The binder covered a surface of the target, a polymerase nucleotidyl transferase domain-containing protein from the Bacteroidota/Chlorobiota group, where exposed leucines and phenylalanines lay beside a cluster of aspartates, with arginines nearby. All structures and effects described here were predicted by a structural model and remain plausible but unverified.

Target sequence: MIANIDQTRLEKICQKFGITELSLFGSAIRDDFSEASDIDILVNFEKESVPTLFRFEELRLELQELFGRDIDLLTKRSIEKSRNRYRRQKILGNHRVIYAA

Starting sequence of the 86-residue binder: QQQQQHQQSAAEYIRIFKRDPKKLKKFLKIQFKKIMKKTSDPEIKRQFEKILERILKIAEKNPFGSPQFETLMDLFLEELERLDNQ

The two are predicted to dock like this:
């Protein structure tokens, strides 16, 4: 399980990118988390702050620096568009919110 | 005509290509070439190349798809639409 998140830096990043909610899910919140595991992060944005491709990659890299690990970054919009309701329910049922605006 | 190229979601388009990874790679390379023709900024070209490499790596790790792949492909296709409208 991930420990010792710098909440001050996390808040600054989230405010910079207009994030309303940021959550950990997947192996980052389970017992099978390892040194090789990527950190799975789910983000939701303010309507006016939905990023372009390049800004999304910028966010991922800033989170990567913060956590010191590779980041797999998801948006709520992409989950809703995918229509994979079983995956959507699994992620939403097994996530840990670490920032909320 | 039944071939309506009307605004298919990235997820549906990507699902068709998941069954044929060679077609996915070819499709992405073609779209990347379109981007390269529309911009002369070498930083933008490098950024797209890095993102393409990441998309392909994620697809190789998850041949049946993943939400991370769908997120990146959605954003990639939206960026291509933006460039096509310039």
């Amino acid at each position: 399980m991930i420990a010792n998140i710098d909440q001050t830096r996390l808040e600054k990043i989230c405010q910079k990118f207009g994030i309303t909610e940021l959550s950990l899910f997947g192996s980052a919140i389970r017992d099978d988390f390892s040194e090789a595991s990527d950190i799975d992060i789910l983000v939701n944005f303010e309507k006016e702050s939905v990023p372009t491709l390049f800004r999304f990659e910028e966010l991922r890299l800033e989170l990567q620096e913060l956590f010191g690990r590779d980041i797999d970054l998801l948006t709520k919009r992409s989950i809703e568009k995918s229509r994979n309701r079983y995956r959507r329910q699994k992620i939403l049922g097994n996530h840990r919110v670490i920032y909320a605006a | 005509q039944q071939q309506q190229q009307h605004q298919q979601s990235a997820a549906e388009y990507i699902r068709i290509f998941k069954r044929d990874p060679k077609k996915l790679k070819k499709f992405l390379k073609i779209q990347f070439k379109k981007i390269m023709k529309k911009t002369s900024d070498p930083e933008i070209k490098r950024q797209f190349e890095k993102i393409l490499e990441r998309i392909l790596k994620i697809a190789e790790k998850n041949p049946f798809g993943s939400p991370q792949f769908e997120t990146l492909m959605d954003l990639f296709l939206e960026e291509l639409e933006r460039l096509d409208n310039q």

The binder presented its third and fourth helices to this surface. Its Q47, F48, I51, L72, L75, F76 and E79 lay over the hydrophobic patch formed by target L53, F54 and F56, while its R54, K61 and Q68 faced target D72, D38 and D40. Each design was made from, and compared with, the best one so far, called the parent.

The first design, F76L+E79G, altered helix 4, where F76 packed against target L53 and E79 against target L53 and F54. The prediction was that binding would be essentially unchanged, and the parent was kept. L76 still touched target L53, whereas G79 made no steady contact. Taken together, the mutations suggested that neither original side chain was indispensable here.

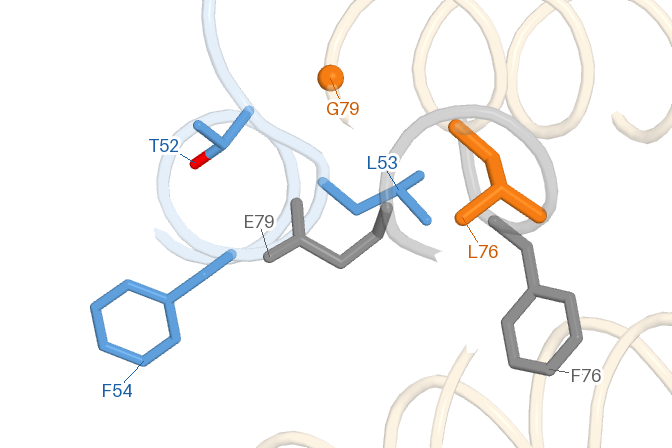
F76L+E79G beside target T52, L53 and F54, with old side chains in gray, new ones in orange and target residues in blue. Dashes in these pictures mark polar contacts in a single prediction; the text counts only contacts that most of the models share.

R54K+F76Y changed the same phenylalanine along with R54 in helix 3. That arginine lay against target R60, despite their like charges, formed a salt bridge with target D72 and hydrogen-bonded to the backbone of target I71. With these mutations, the binder was expected to bind less tightly. K54 retained only the unfavorable proximity to target R60, and Y76 merely grazed target L53. Lysine may have been unable to reproduce arginine's hydrogen bonds, although either mutation could have been responsible.

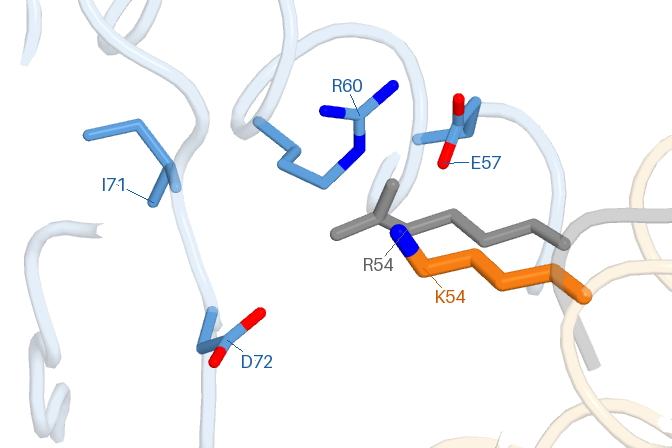
R54K near target E57, R60, I71 and D72.

E79V replaced the glutamate resting on target L53 and F54. Once it was made, binding was likely to be far poorer. The model could not place the binder with confidence, so there were no contacts to interpret. Since glycine had been tolerated, valine's branching close to the helix backbone was a more plausible cause than the loss of glutamate.

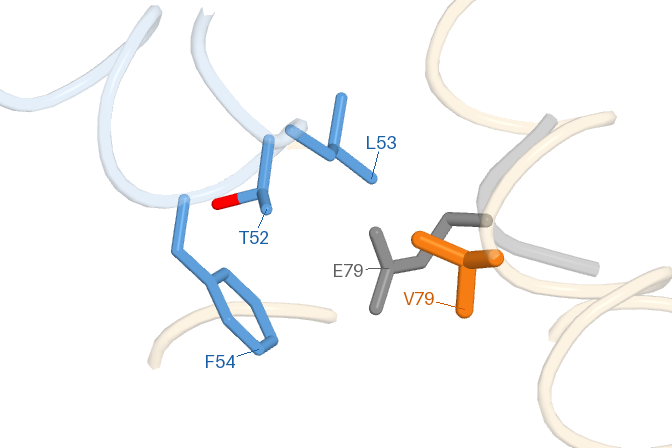
E79V beside target T52, L53 and F54.

E79R reversed the charge of that same residue over target L53 and F54. This variant was predicted to perform on par with the parent, which was retained. R79 still packed against target L53. The position seemed indifferent to charge, perhaps because glutamate and arginine each offer a flexible stalk that can lie along a hydrophobic surface.

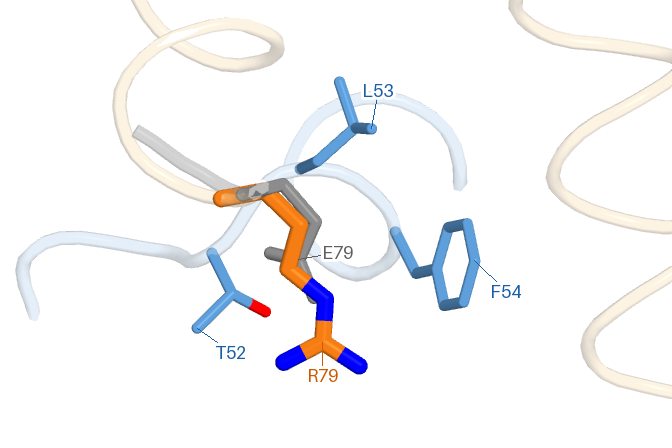
E79R beside target T52, L53 and F54.

T71V concerned a helix 4 threonine that packed against target F56 and L74 and hydrogen-bonded to target S78. The model called for enhanced binding, and this design became the parent. V71 kept the packing but gave up the hydrogen bonds. Valine is nearly threonine's shape, with a methyl in place of the hydroxyl, and the hydrophobic surroundings probably favored that exchange.

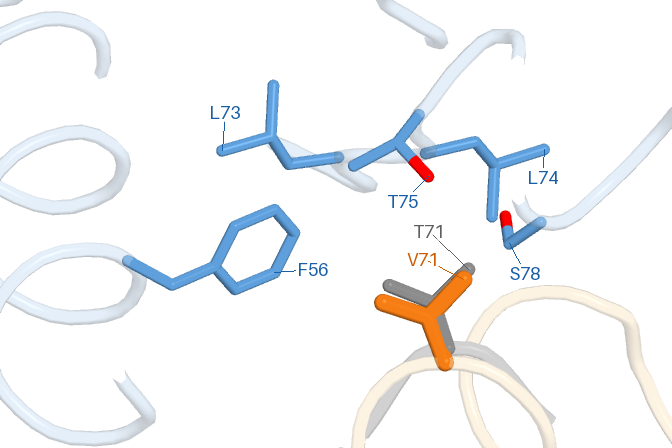
T71V among target F56, L73, L74, T75 and S78.

D74Q neutralized a helix 4 aspartate that made no steady contact with the target. With it, the binder was expected to bind more tightly, and the mutation was carried forward. Q74 made no steady contact either, but binder K57 and K61 gained salt bridges to target D70 and D72, respectively. The effect was presumably indirect: glutamine suits a helix better than aspartate, and less negative charge may have eased the approach to the target's aspartates.

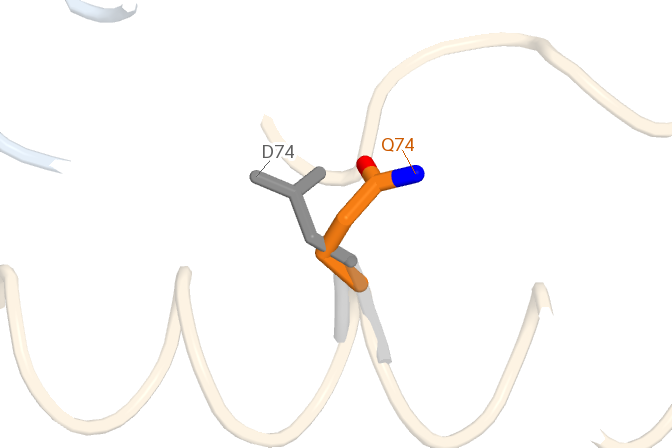
D74Q, with no target residue close enough to be drawn.

R54Y replaced the arginine that now bridged target D70 and D72 while still contacting target R60 and the I71 backbone. Binding was likely to be poorer as a result. Y54 packed against target R60 and hydrogen-bonded to target I71 and D72, but could form no salt bridges. Packing and hydrogen bonding apparently did not make up for the missing positive charge.

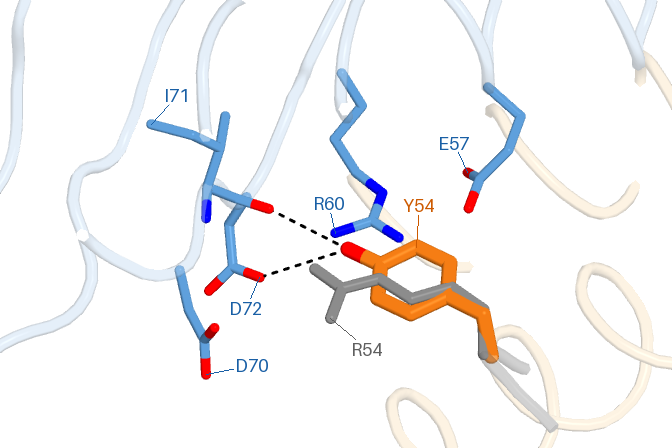
R54Y near target E57, R60, D70, I71 and D72.

I14Y+P42G changed residues in helices 1 and 3, neither in steady contact with the target. The variant was predicted to perform worse than the parent. The new residues also stayed clear of the target, so contacts did not explain the result. A bulky tyrosine or a flexible glycine might have unsettled the binder's own fold.

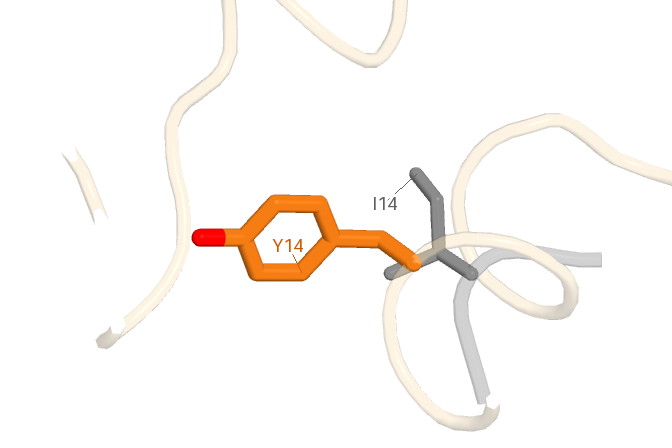
I14Y, with no target residue close enough to be drawn.

H6Y altered a histidine near the start of helix 1 that had no steady target contact. The prediction was reduced binding. Y6 did not engage the target, yet binder R54 and K57 lost their salt bridges to target D70, and binder K61 lost its bridge to target D72. Those losses may have mattered, but how so remote a mutation caused them was unclear.

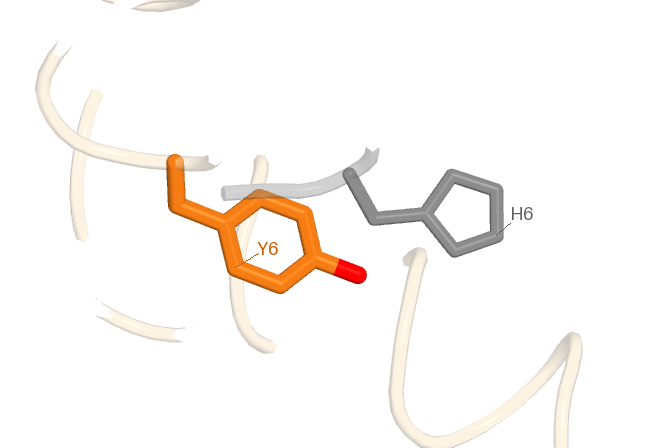
H6Y, with the old binder laid onto the new pose and no target residue close enough to be drawn.

R54E put an acid in place of the arginine that paired with target D70 and D72. With this mutation, the binder was expected to bind far less tightly. E54 still packed against target R60, but the salt bridges and the backbone hydrogen bond were gone. A negative charge might seem a good partner for target R60, but the neighboring aspartates evidently dominated and probably repelled it.

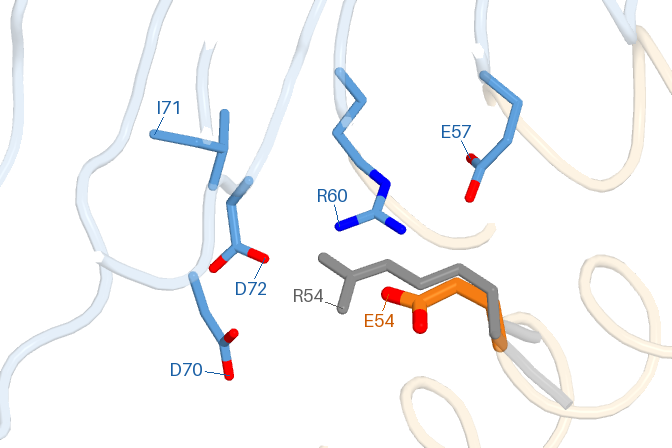
R54E near target E57, R60, D70, I71 and D72.

F76M replaced a phenylalanine that, in this parent, only brushed target L53. Binding was likely to be comparable, and the parent stayed. M76 packed against target L53 and the binder shifted, bringing its F32 onto that leucine too, while its R54 left target D70, I71 and D72 for target E57. Added packing may have been offset by the disturbed polar contacts.

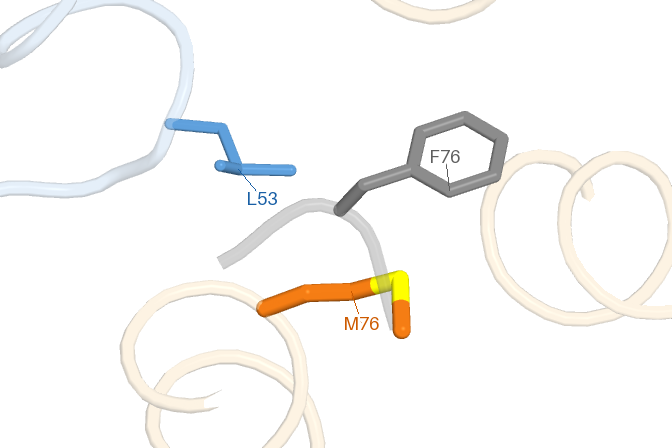
F76M beside target L53.

Q68E introduced a charge in helix 4, where the glutamine hydrogen-bonded to target D40 and packed against target D72. The variant was predicted to perform on par with the parent and was not adopted. E68 lost the hydrogen bond and sat near the like charge of target D72, but packed against both that residue and target L74. The packing perhaps balanced the electrostatic cost.

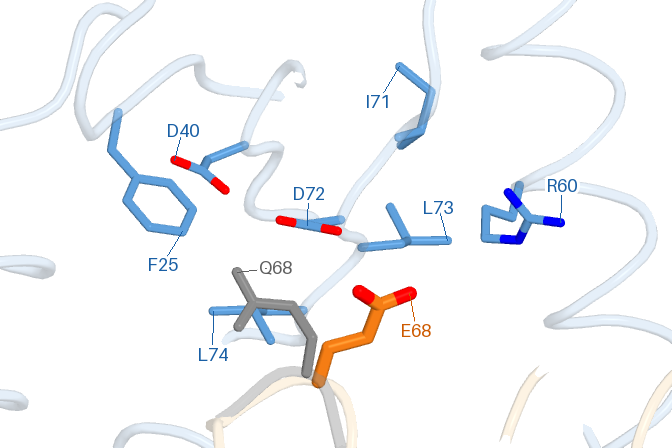
Q68E among target F25, D40, R60, I71, D72, L73 and L74.

Q68K gave the opposite charge to that glutamine beside target D40 and D72. The model called for reduced binding. K68 did form a salt bridge with target D72, but binder R54 lost its bridges to target D70 and D72, and binder K57 lost its bridge to target D70. The new lysine probably competed with existing partners for the aspartates, so a locally attractive pair cost more than it supplied.

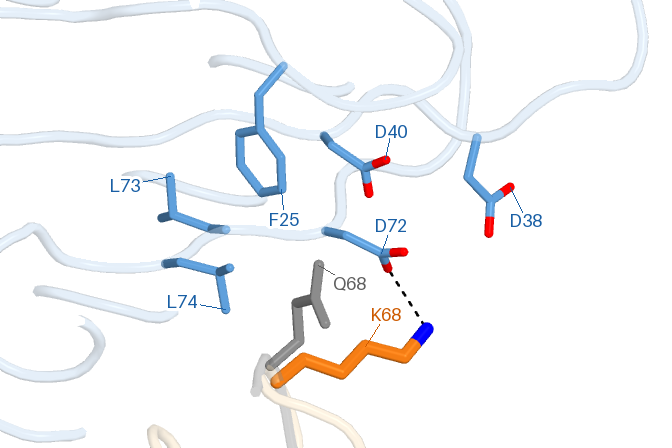
Q68K among target F25, D38, D40, D72, L73 and L74.

S40K+N62K placed lysines at two loop positions, neither of which had steady target contact. With them, the binder was expected to bind more tightly, and this design became the parent. K40 stayed off the target, but K62 formed salt bridges with target D40 and D72, and the backbone of binder G65 gained a hydrogen bond to target R87. Unlike K68, K62 reached the aspartates without displacing binder R54. It was the likelier contributor, although neither mutation was tested alone.

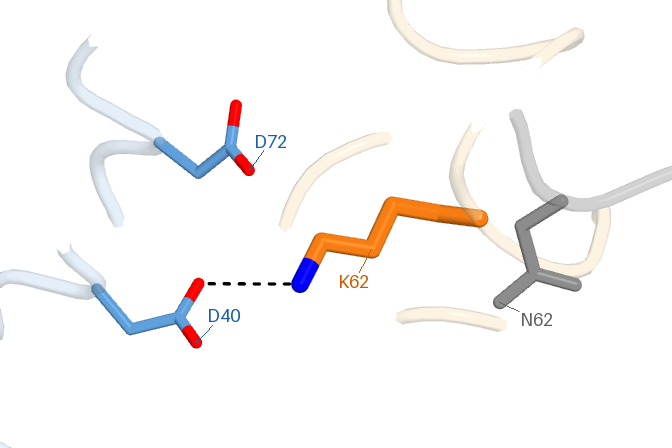
N62K beside target D40 and D72.

F76L, this time by itself, replaced the phenylalanine at the fringe of target L53. Binding was likely to be poorer with it. L76 packed against target L53, while binder K62 lost its packing against target D72. These small changes did not clearly explain the result. The earlier neutral outcome with leucine had involved another parent and an accompanying mutation, so its effect may have depended on context.

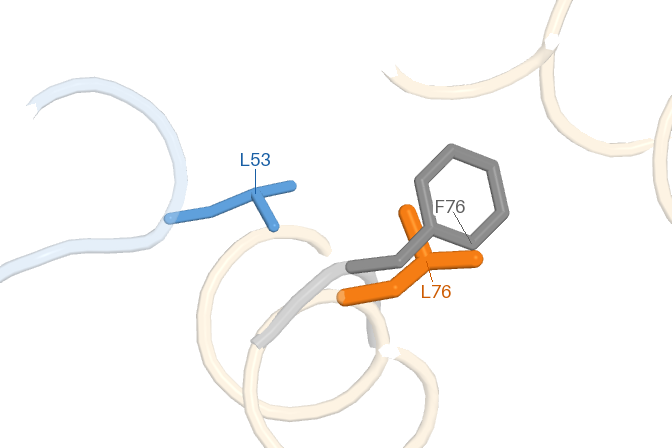
F76L beside target L53.

R54H substituted a shorter, mostly neutral side chain for the arginine linking target D70, I71 and D72. The variant was predicted to perform worse than the parent. H54 packed against and hydrogen-bonded to target R60 but engaged neither the aspartates nor the I71 backbone. As with the other replacements, the site appeared to need arginine's combination of reach, charge and hydrogen-bond donors.

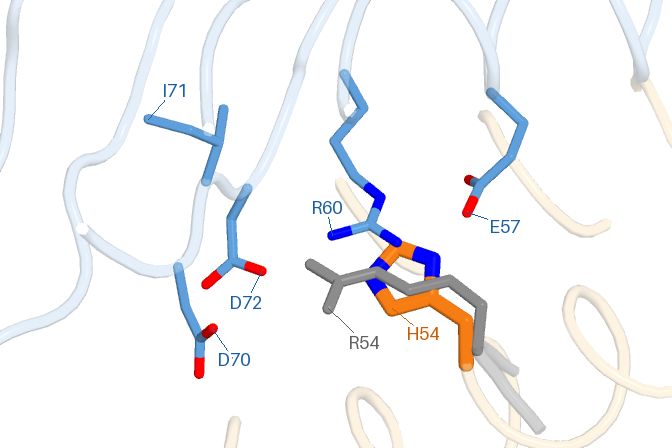
R54H near target E57, R60, D70, I71 and D72.

I14Y+E53K combined the helix 1 tyrosine with a charge reversal in helix 3, at positions without steady target contacts. The prediction was reduced binding. Neither new residue engaged the target, and minor packing changes elsewhere offered little explanation. Both designs containing I14Y had fared worse, which cast suspicion on it without isolating its effect.

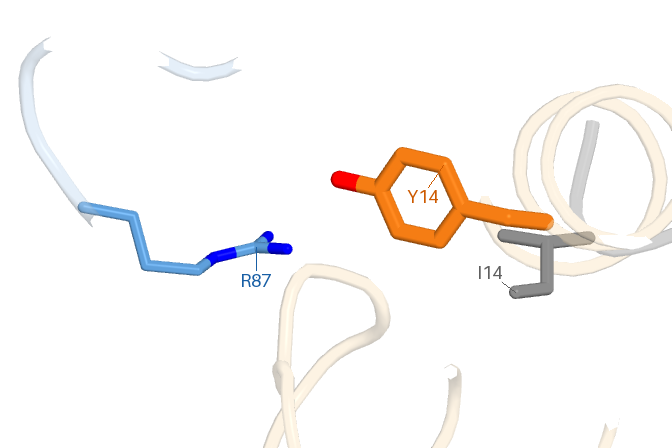
I14Y near target R87.

The best design overall was therefore S40K+N62K+T71V+D74Q. It was predicted to bind far better than the starting design, with a confidently modelled interface.

Final sequence: QQQQQHQQSAAEYIRIFKRDPKKLKKFLKIQFKKIMKKTKDPEIKRQFEKILERILKIAEKKPFGSPQFEVLMQLFLEELERLDNQ

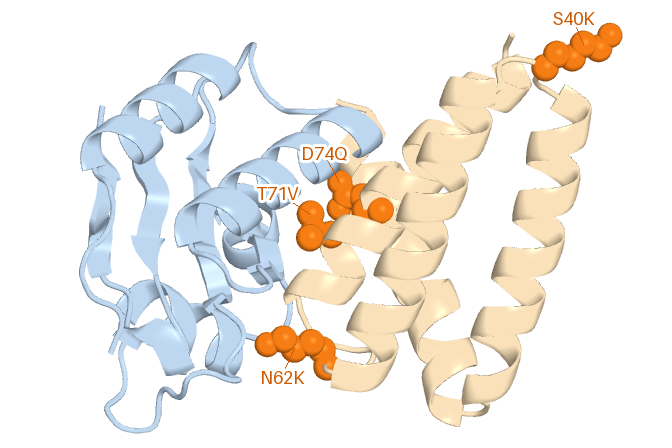
The final complex, with the target in pale blue, the binder in pale orange and side chains that differ from the start as orange spheres.

For this target, the predictions favored hydrophobic cover beside carefully placed positive charge. Binder Q47, F48, I51 and L75 covered target L53, F54 and F56, while binder P67 and V71 packed around target L74, with valine preferred to threonine at 71. Across the acidic cluster of target D38, D40, D70 and D72, the favored binder residues were arginine at 54 and lysines at 57, 61 and 62, supported by glutamine in place of aspartate at 74. Binder position 79 accepted a long, flexible side chain of either charge, and no replacement improved on F76 or Q68.

The predictions argued against replacing binder R54, above all with an acid, and against valine at 79 or lysine at 68. Designs with tyrosine at binder position 6 or 14 also fared worse, so distance from the interface was no assurance of safety. Added positive charge appeared most useful where it reached the target's aspartates while leaving the existing salt bridges intact.